Nanobody variants against an ArsR-type domain from Entotheonella

The binder covers a surface formed by two helices and a short loop on an HTH arsR-type domain-containing protein from Entotheonella. The patch mixes hydrophobic side chains with exposed backbone and acidic residues.

Target sequence: MKPIVDLIETETLPRYSDAFKALGHPARLQIFFFLVTKGAEGGNVSEIKAHVGIPDSTLSHHLETLRHAQLLHSDKQQQWIYYRVNVEMTNDLVRLLTACC

Starting nanobody (VHH): QVQLQESGGGLVQAGGSLRLSCAASGSISRIINIGWYRQAPGKEREFVAGIFLGHLILYADSVKGRFTISRDNDTVYLQMNSLKPEDTAVYYCAADVPPEGSRYDLKRYWGQGTQVTVSS

Numbering runs sequentially along each chain rather than following an antibody scheme. All structures and binding effects here come from computation, not experiment.

Initially, the binder's CDR2 and framework cover target F33, V36 and T37, with CDR2 also reaching V87. CDR3 lies along the target's G39, A40 and E41 loop and pairs with E88. Each variant is built on and compared with the baseline, the best design so far, and its mutations are kept only if it improves on that design.

1. I57P with R108K leaves the binder much weaker in prediction. I57 in CDR2 has no lasting target contact, while R108 in CDR3 rests against target E41. The variant cannot be placed reliably on the target. Proline may distort the CDR2 backbone, or lysine may fit the loop less well, but their effects cannot be separated.

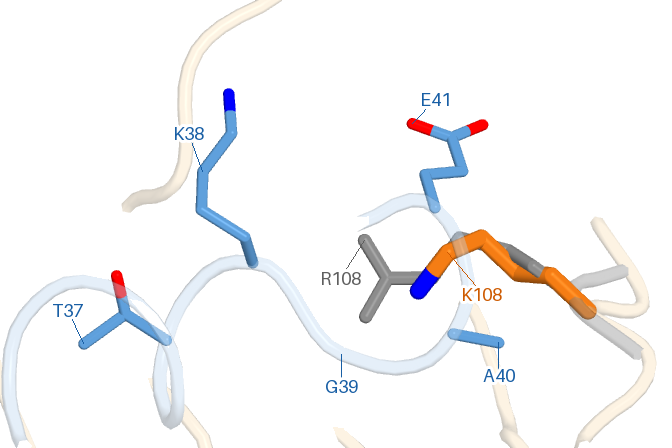
R108K beside target residues T37 to E41, with the old side chain gray, the new one orange and the target's residues blue. The close-ups each come from a single predicted structure, whose polar contacts are dashed; the text counts only contacts that most of the models share.

2. Predicted affinity for the N33S and D96N variant drops sharply. The binder's N33 in CDR1 only grazes target G39, whereas D96 in CDR3 contacts G39 and A40 and hydrogen-bonds to the A40 backbone. No dependable complex emerges. Asparagine keeps aspartate's shape without its charge, so the charge may matter, though N33S could also contribute.

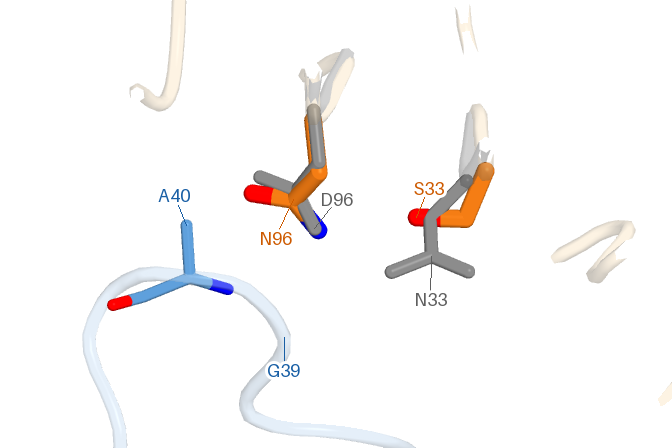
D96N and N33S near target G39 and A40, with the variant laid onto the earlier design's pose.

3. When you put Y104H and R108L into the binder, modelled affinity falls steeply. Y104 in CDR3 lightly brushes target H73, R84 and E88, and R108 lies against E41. The variant's placement is uncertain. Leucine removes a positive charge beside an acidic residue, a plausible cost, although the histidine is not tested alone.

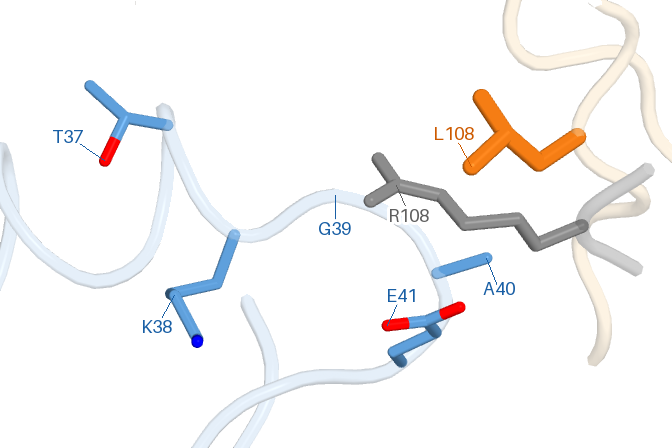
R108L beside target residues T37 to E41.

4. D96H with L106W makes for a far weaker predicted binder. Both CDR3 residues contact target A40 in the baseline, and the variant finds no convincing binding position. Larger rings may crowd a loop whose glycine and alanine allow a close approach.

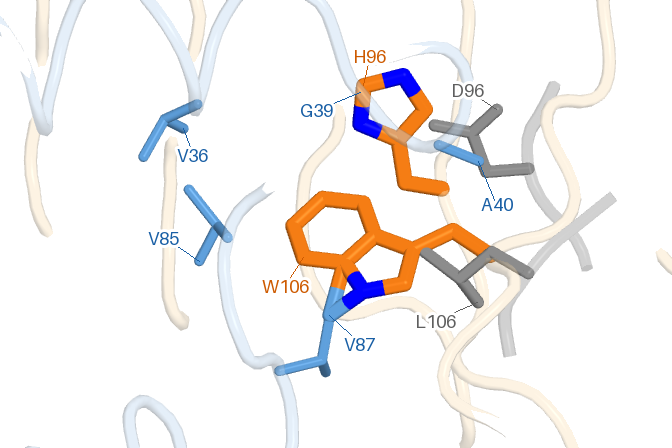
L106W and D96H near target V36, G39, A40, V85 and V87.

5. Predicted affinity for the L56M and R108K variant goes down. M56 in CDR2 still touches target F33, and K108 still touches E41. Framework W110 loses its packing against E41, while a like-charge approach between binder E44 and target E47 disappears. Similar side chains preserve the local contacts yet seem to support the surrounding interface less well.

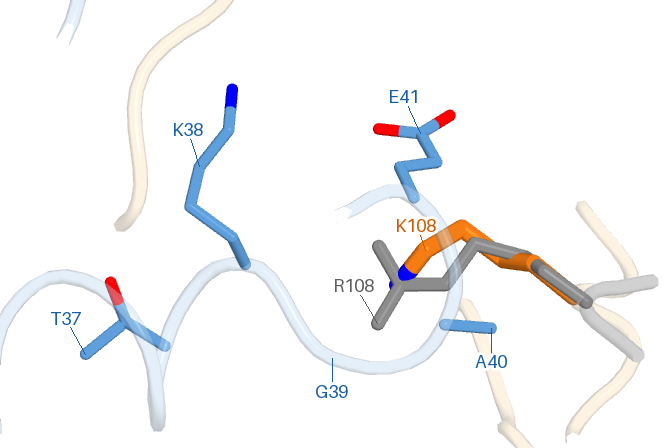
R108K next to the target segment from T37 to E41.

6. With S29D and L53F in the binder, computed affinity rises, and this becomes the baseline. Position 29 in CDR1 makes no steady contact either way. In CDR2, L53 reaches only target V87, whereas F53 spreads across V85, V87, T90 and N91. Binder H55 gains target V94, L106 gains V87, and E44 no longer lies close to target E47, although D96 and W110 lose packing against A40 and E41, respectively. The broader ring probably fills this largely nonpolar patch better, but the pair shares the credit.

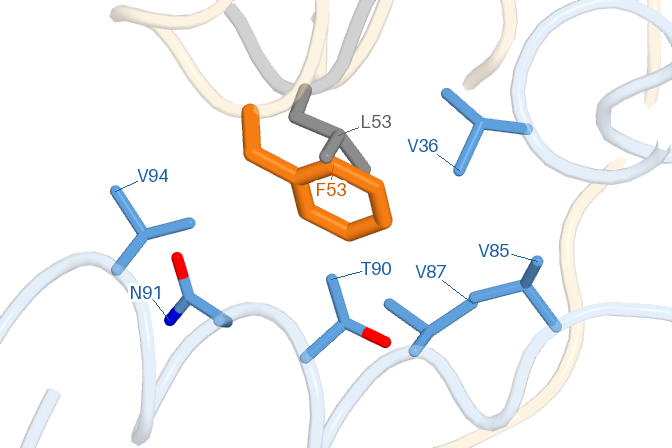
L53F among target V36, V85, V87, T90, N91 and V94.

7. L58Y with R108W leaves the binder much weaker by prediction. In the baseline, L58 in CDR2 meets target V36 and R108 meets E41. The variant has no trustworthy bound arrangement. Either aromatic could be too bulky, and tryptophan also gives up the charge that complements E41.

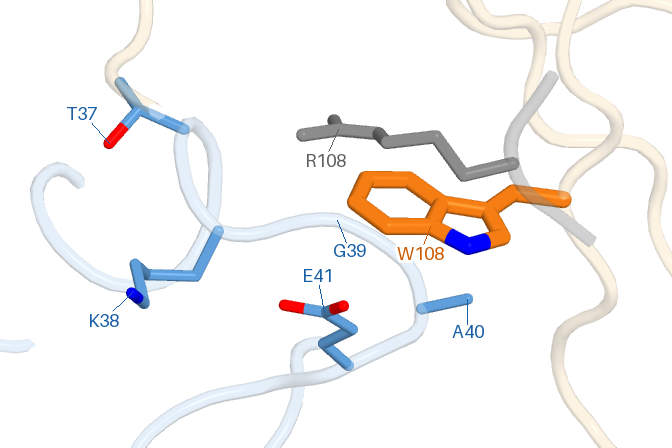
R108W beside target residues T37 to E41.

8. Expected affinity for the F53P and L58D variant plunges. F53 covers the target patch around V87, and L58 covers V36; without them, the model cannot settle on a complex. Proline removes the ring and constrains the backbone, while aspartate brings charge to a hydrophobic contact. Both are plausible liabilities.

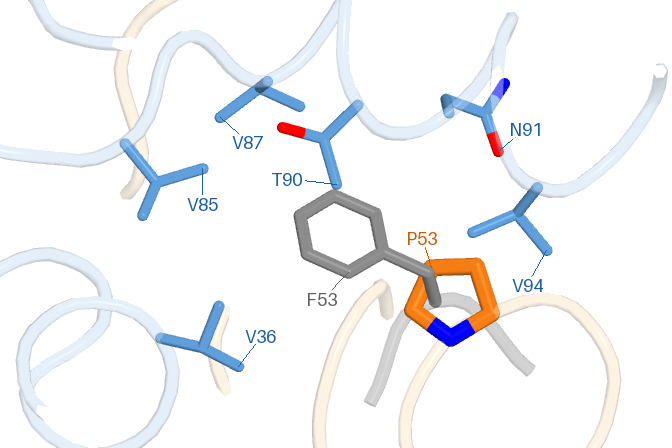
F53P near target V85, V87, T90 and N91, with the variant superimposed on the earlier design's pose.

9. When L58I and D96W go into the binder, predicted affinity falls a long way. I58 keeps target V36 and adds T37, and W96 still contacts G39. F53 gains V94 and R108 forms a salt bridge with E41, while L106 loses A40. These contacts do not explain so large a drop, though every replacement of D96 so far belongs to a much poorer variant.

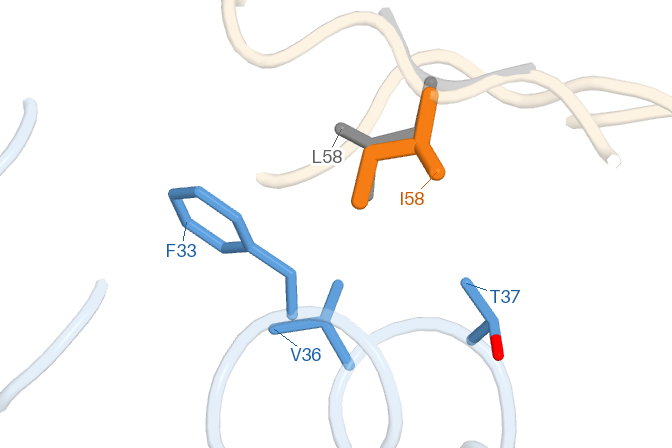
L58I beside target F33, V36 and T37.

10. F53I with D96G yields a far weaker modelled binder. The baseline's ring against target V85, V87, T90 and N91 is gone, as is its aspartate against G39, and no reliable placement results. Isoleucine is hydrophobic but lacks the flat face of phenylalanine, and glycine may loosen CDR3.

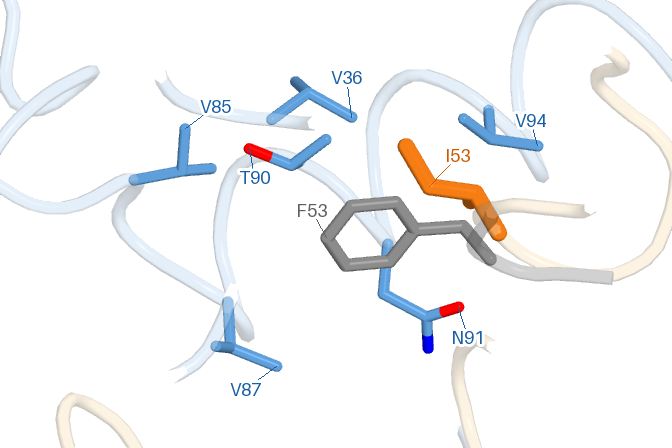
F53I near target V85, V87, T90 and N91, with the variant overlaid on the earlier design's pose.

11. Predicted affinity for the F53Q and R103K variant goes down heavily. Q53 retains only target T90, and H55 loses V94. In CDR3, K103 fails to keep the salt bridge that R103 makes with target E88. A polar amide probably suits the valines poorly, and lysine's charge alone does not preserve the ion pair. Either loss could matter.

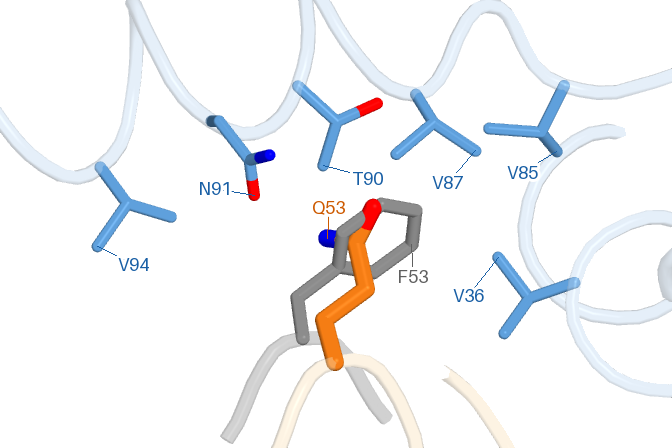
F53Q among target V85, V87, T90, N91 and V94.

12. Put K107Y and R108K into the binder and computed affinity falls. Position 107 in CDR3 just skims target A40 with either side chain, and K108 keeps the contact with E41. The unchanged contacts offer no explanation, but lysine at 108 again accompanies a decline.

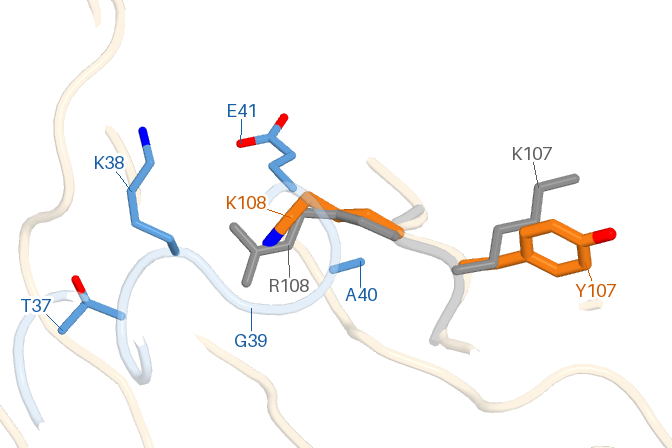
R108K and K107Y beside target residues T37 to E41.

13. G54R with P98I leaves the binder stronger in prediction, and both mutations join the baseline. Position 54 in CDR2 has no steady contact before or after. In CDR3, I98 lightly touches target V87 where proline had no lasting contact, and F53 now also reaches V36. Replacing glycine and proline changes backbone preferences, so the loops may sit better, though neither mutation is isolated.

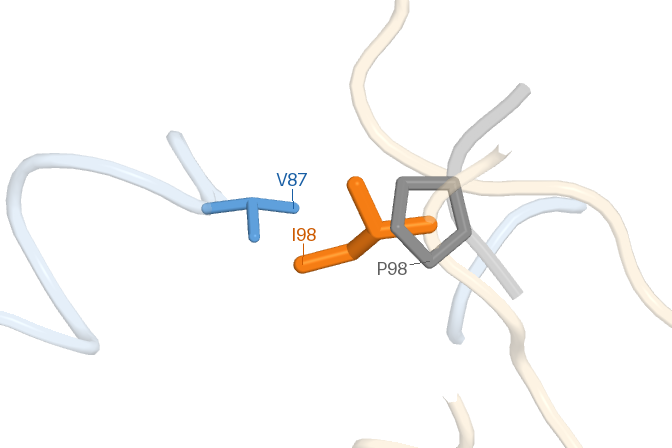
P98I near target V87.

14. Modelled affinity for the L106V and R108K variant drops sharply. V106 keeps target A40 and V87, and K108 keeps E41 while adding a hydrogen bond to the K38 backbone. F53, however, loses V85. The shorter valine may fill its space less completely, but the contacts only partly account for the result.

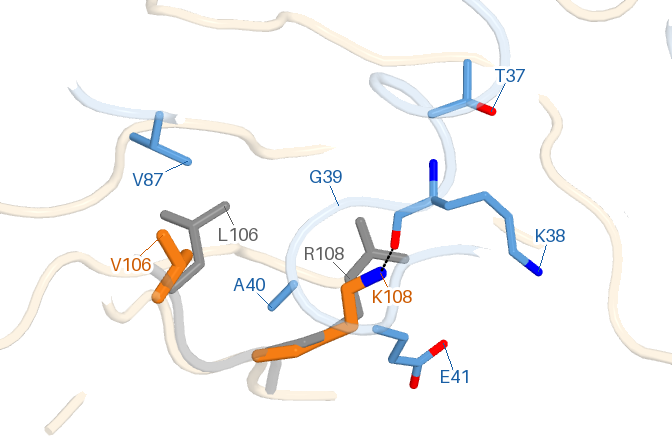
R108K and L106V near target residues T37 to E41 and V87.

15. When you put H55R into the binder, predicted affinity holds about level, so the baseline keeps histidine. R55 in CDR2 preserves the contact with target V94 and extends to target T98, where it forms a hydrogen bond. That bond may do little more than replace bonds to water at the interface's edge.

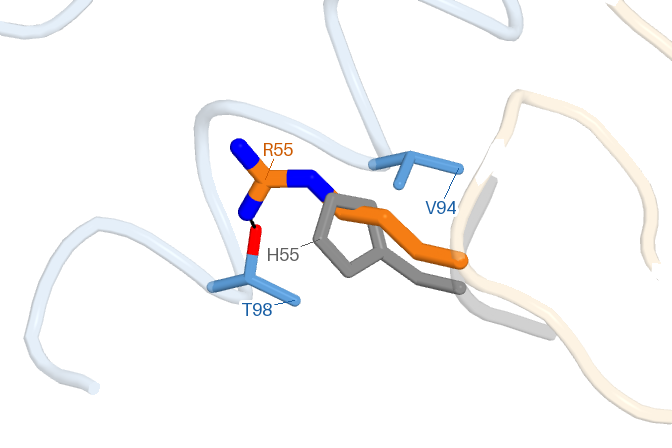
H55R beside target V94 and T98.

16. P99I alone gives a stronger predicted binder and is carried forward. Neither residue at this CDR3 position contacts the target steadily, so direct contacts do not explain the gain. Removing proline's constraint may let the loop present its other residues better.

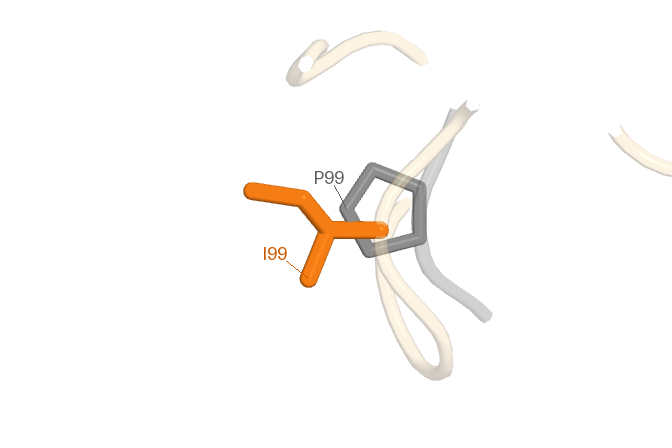
P99I, with no target residue close enough to be drawn.

17. Expected affinity for the F52E and L56F variant goes down steeply. In the baseline's CDR2, F52 lies against target V36 and T37, and L56 against F33. The variant's binding position is unresolved. A carboxylate is probably a poor partner for this nonpolar helix face, and the larger F56 may add crowding.

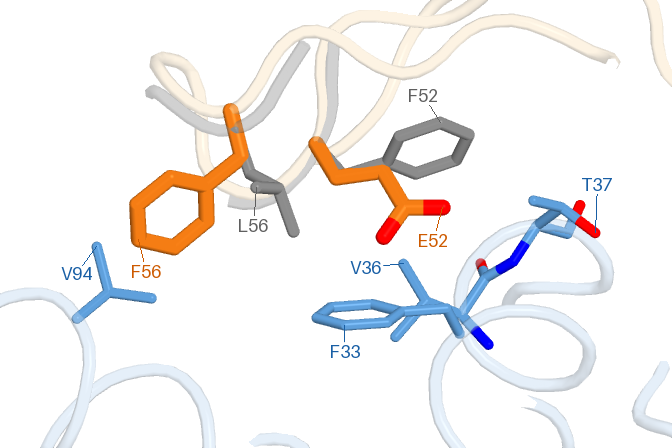
L56F and F52E near target F33, V36, T37 and V94, with the variant laid onto the earlier design's pose.

18. With I32N and H55I in the binder, computed affinity stays roughly the same, and neither is kept. In CDR1, N32 hydrogen-bonds to target N91, where isoleucine only brushes V87 and N91. I55 makes just a glancing contact with target V94 and T98. D96 regains packing against A40, while R108 loses a hydrogen bond that the baseline makes to the target's T37 backbone. The changes may offset one another, or each may count for little.

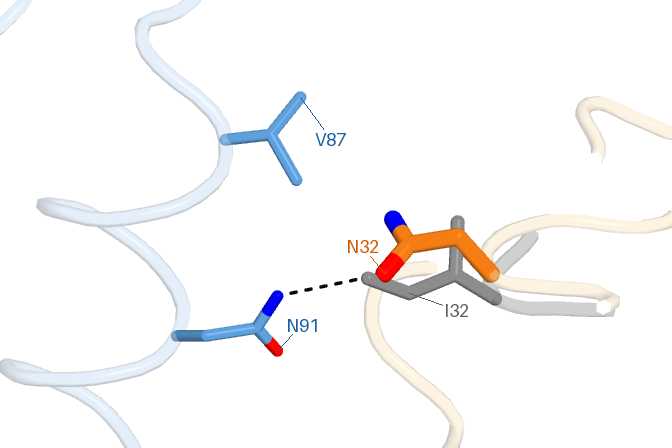
I32N near target V87 and N91.

19. F52Q leaves the binder far weaker by prediction. Q52 still touches target V36 and hydrogen-bonds to its backbone, but no longer covers T37. L56 loses target F33 and R108 loses its bond to the T37 backbone, although D96 gains A40. As a single mutation, this shows that the modelled interface depends on F52, probably because its ring supplies nonpolar coverage that a hydrogen bond cannot replace.

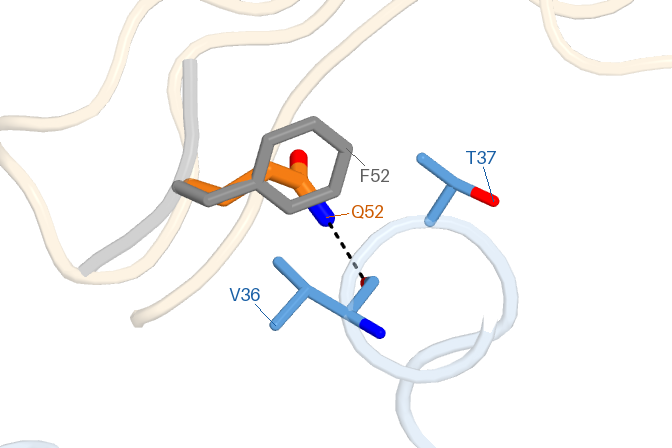
F52Q beside target V36 and T37.

The best design overall is variant 16, carrying S29D, L53F, G54R, P98I and P99I. Its modelled interface is confident, and its predicted binding is far better than the starting design's.

Final nanobody: QVQLQESGGGLVQAGGSLRLSCAASGSIDRIINIGWYRQAPGKEREFVAGIFFRHLILYADSVKGRFTISRDNDTVYLQMNSLKPEDTAVYYCAADVIIEGSRYDLKRYWGQGTQVTVSS

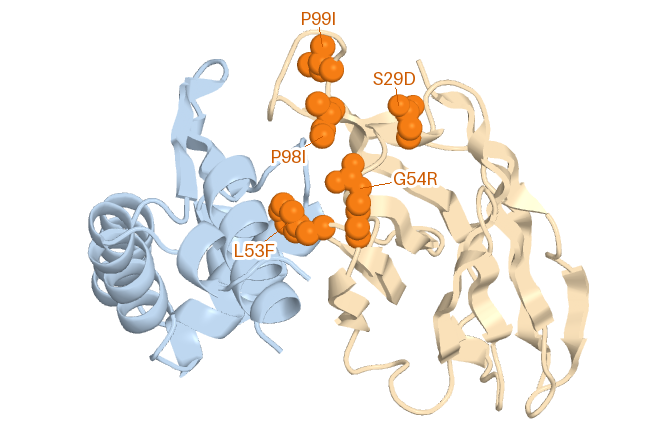
The whole final complex, with the target pale blue, the binder pale orange and the side chains that differ from the start as orange spheres.

For this target, the predictions favor a hydrophobic, aromatic CDR2. Phenylalanine at binder position 52, covering target V36 and T37, has the most direct support. Phenylalanine at 53 covers V85, V87, T90 and N91, and leucines at 56 and 58 both meet F33 in the final model. Framework F47 and Y37 also engage target T37, though neither is varied.

Along the target's loop, the predictions favor keeping binder D96 against G39 and the A40 backbone, L106 between A40 and V87, and R108 against E41 and the T37 backbone. Every variant altering these CDR3 residues fares worse, even with lysine at 108, although each also carries another mutation. Binder W110 adds packing and a hydrogen bond at E41, and Y104 rests on V87 and E88.

Binder position 55 appears tolerant, and isoleucine is preferred to proline at 99 despite making no steady contact. The predictions argue against polar or charged replacements on the hydrophobic CDR2 face, bulky rings beside the target's loop, and trading nonpolar coverage for an extra hydrogen bond.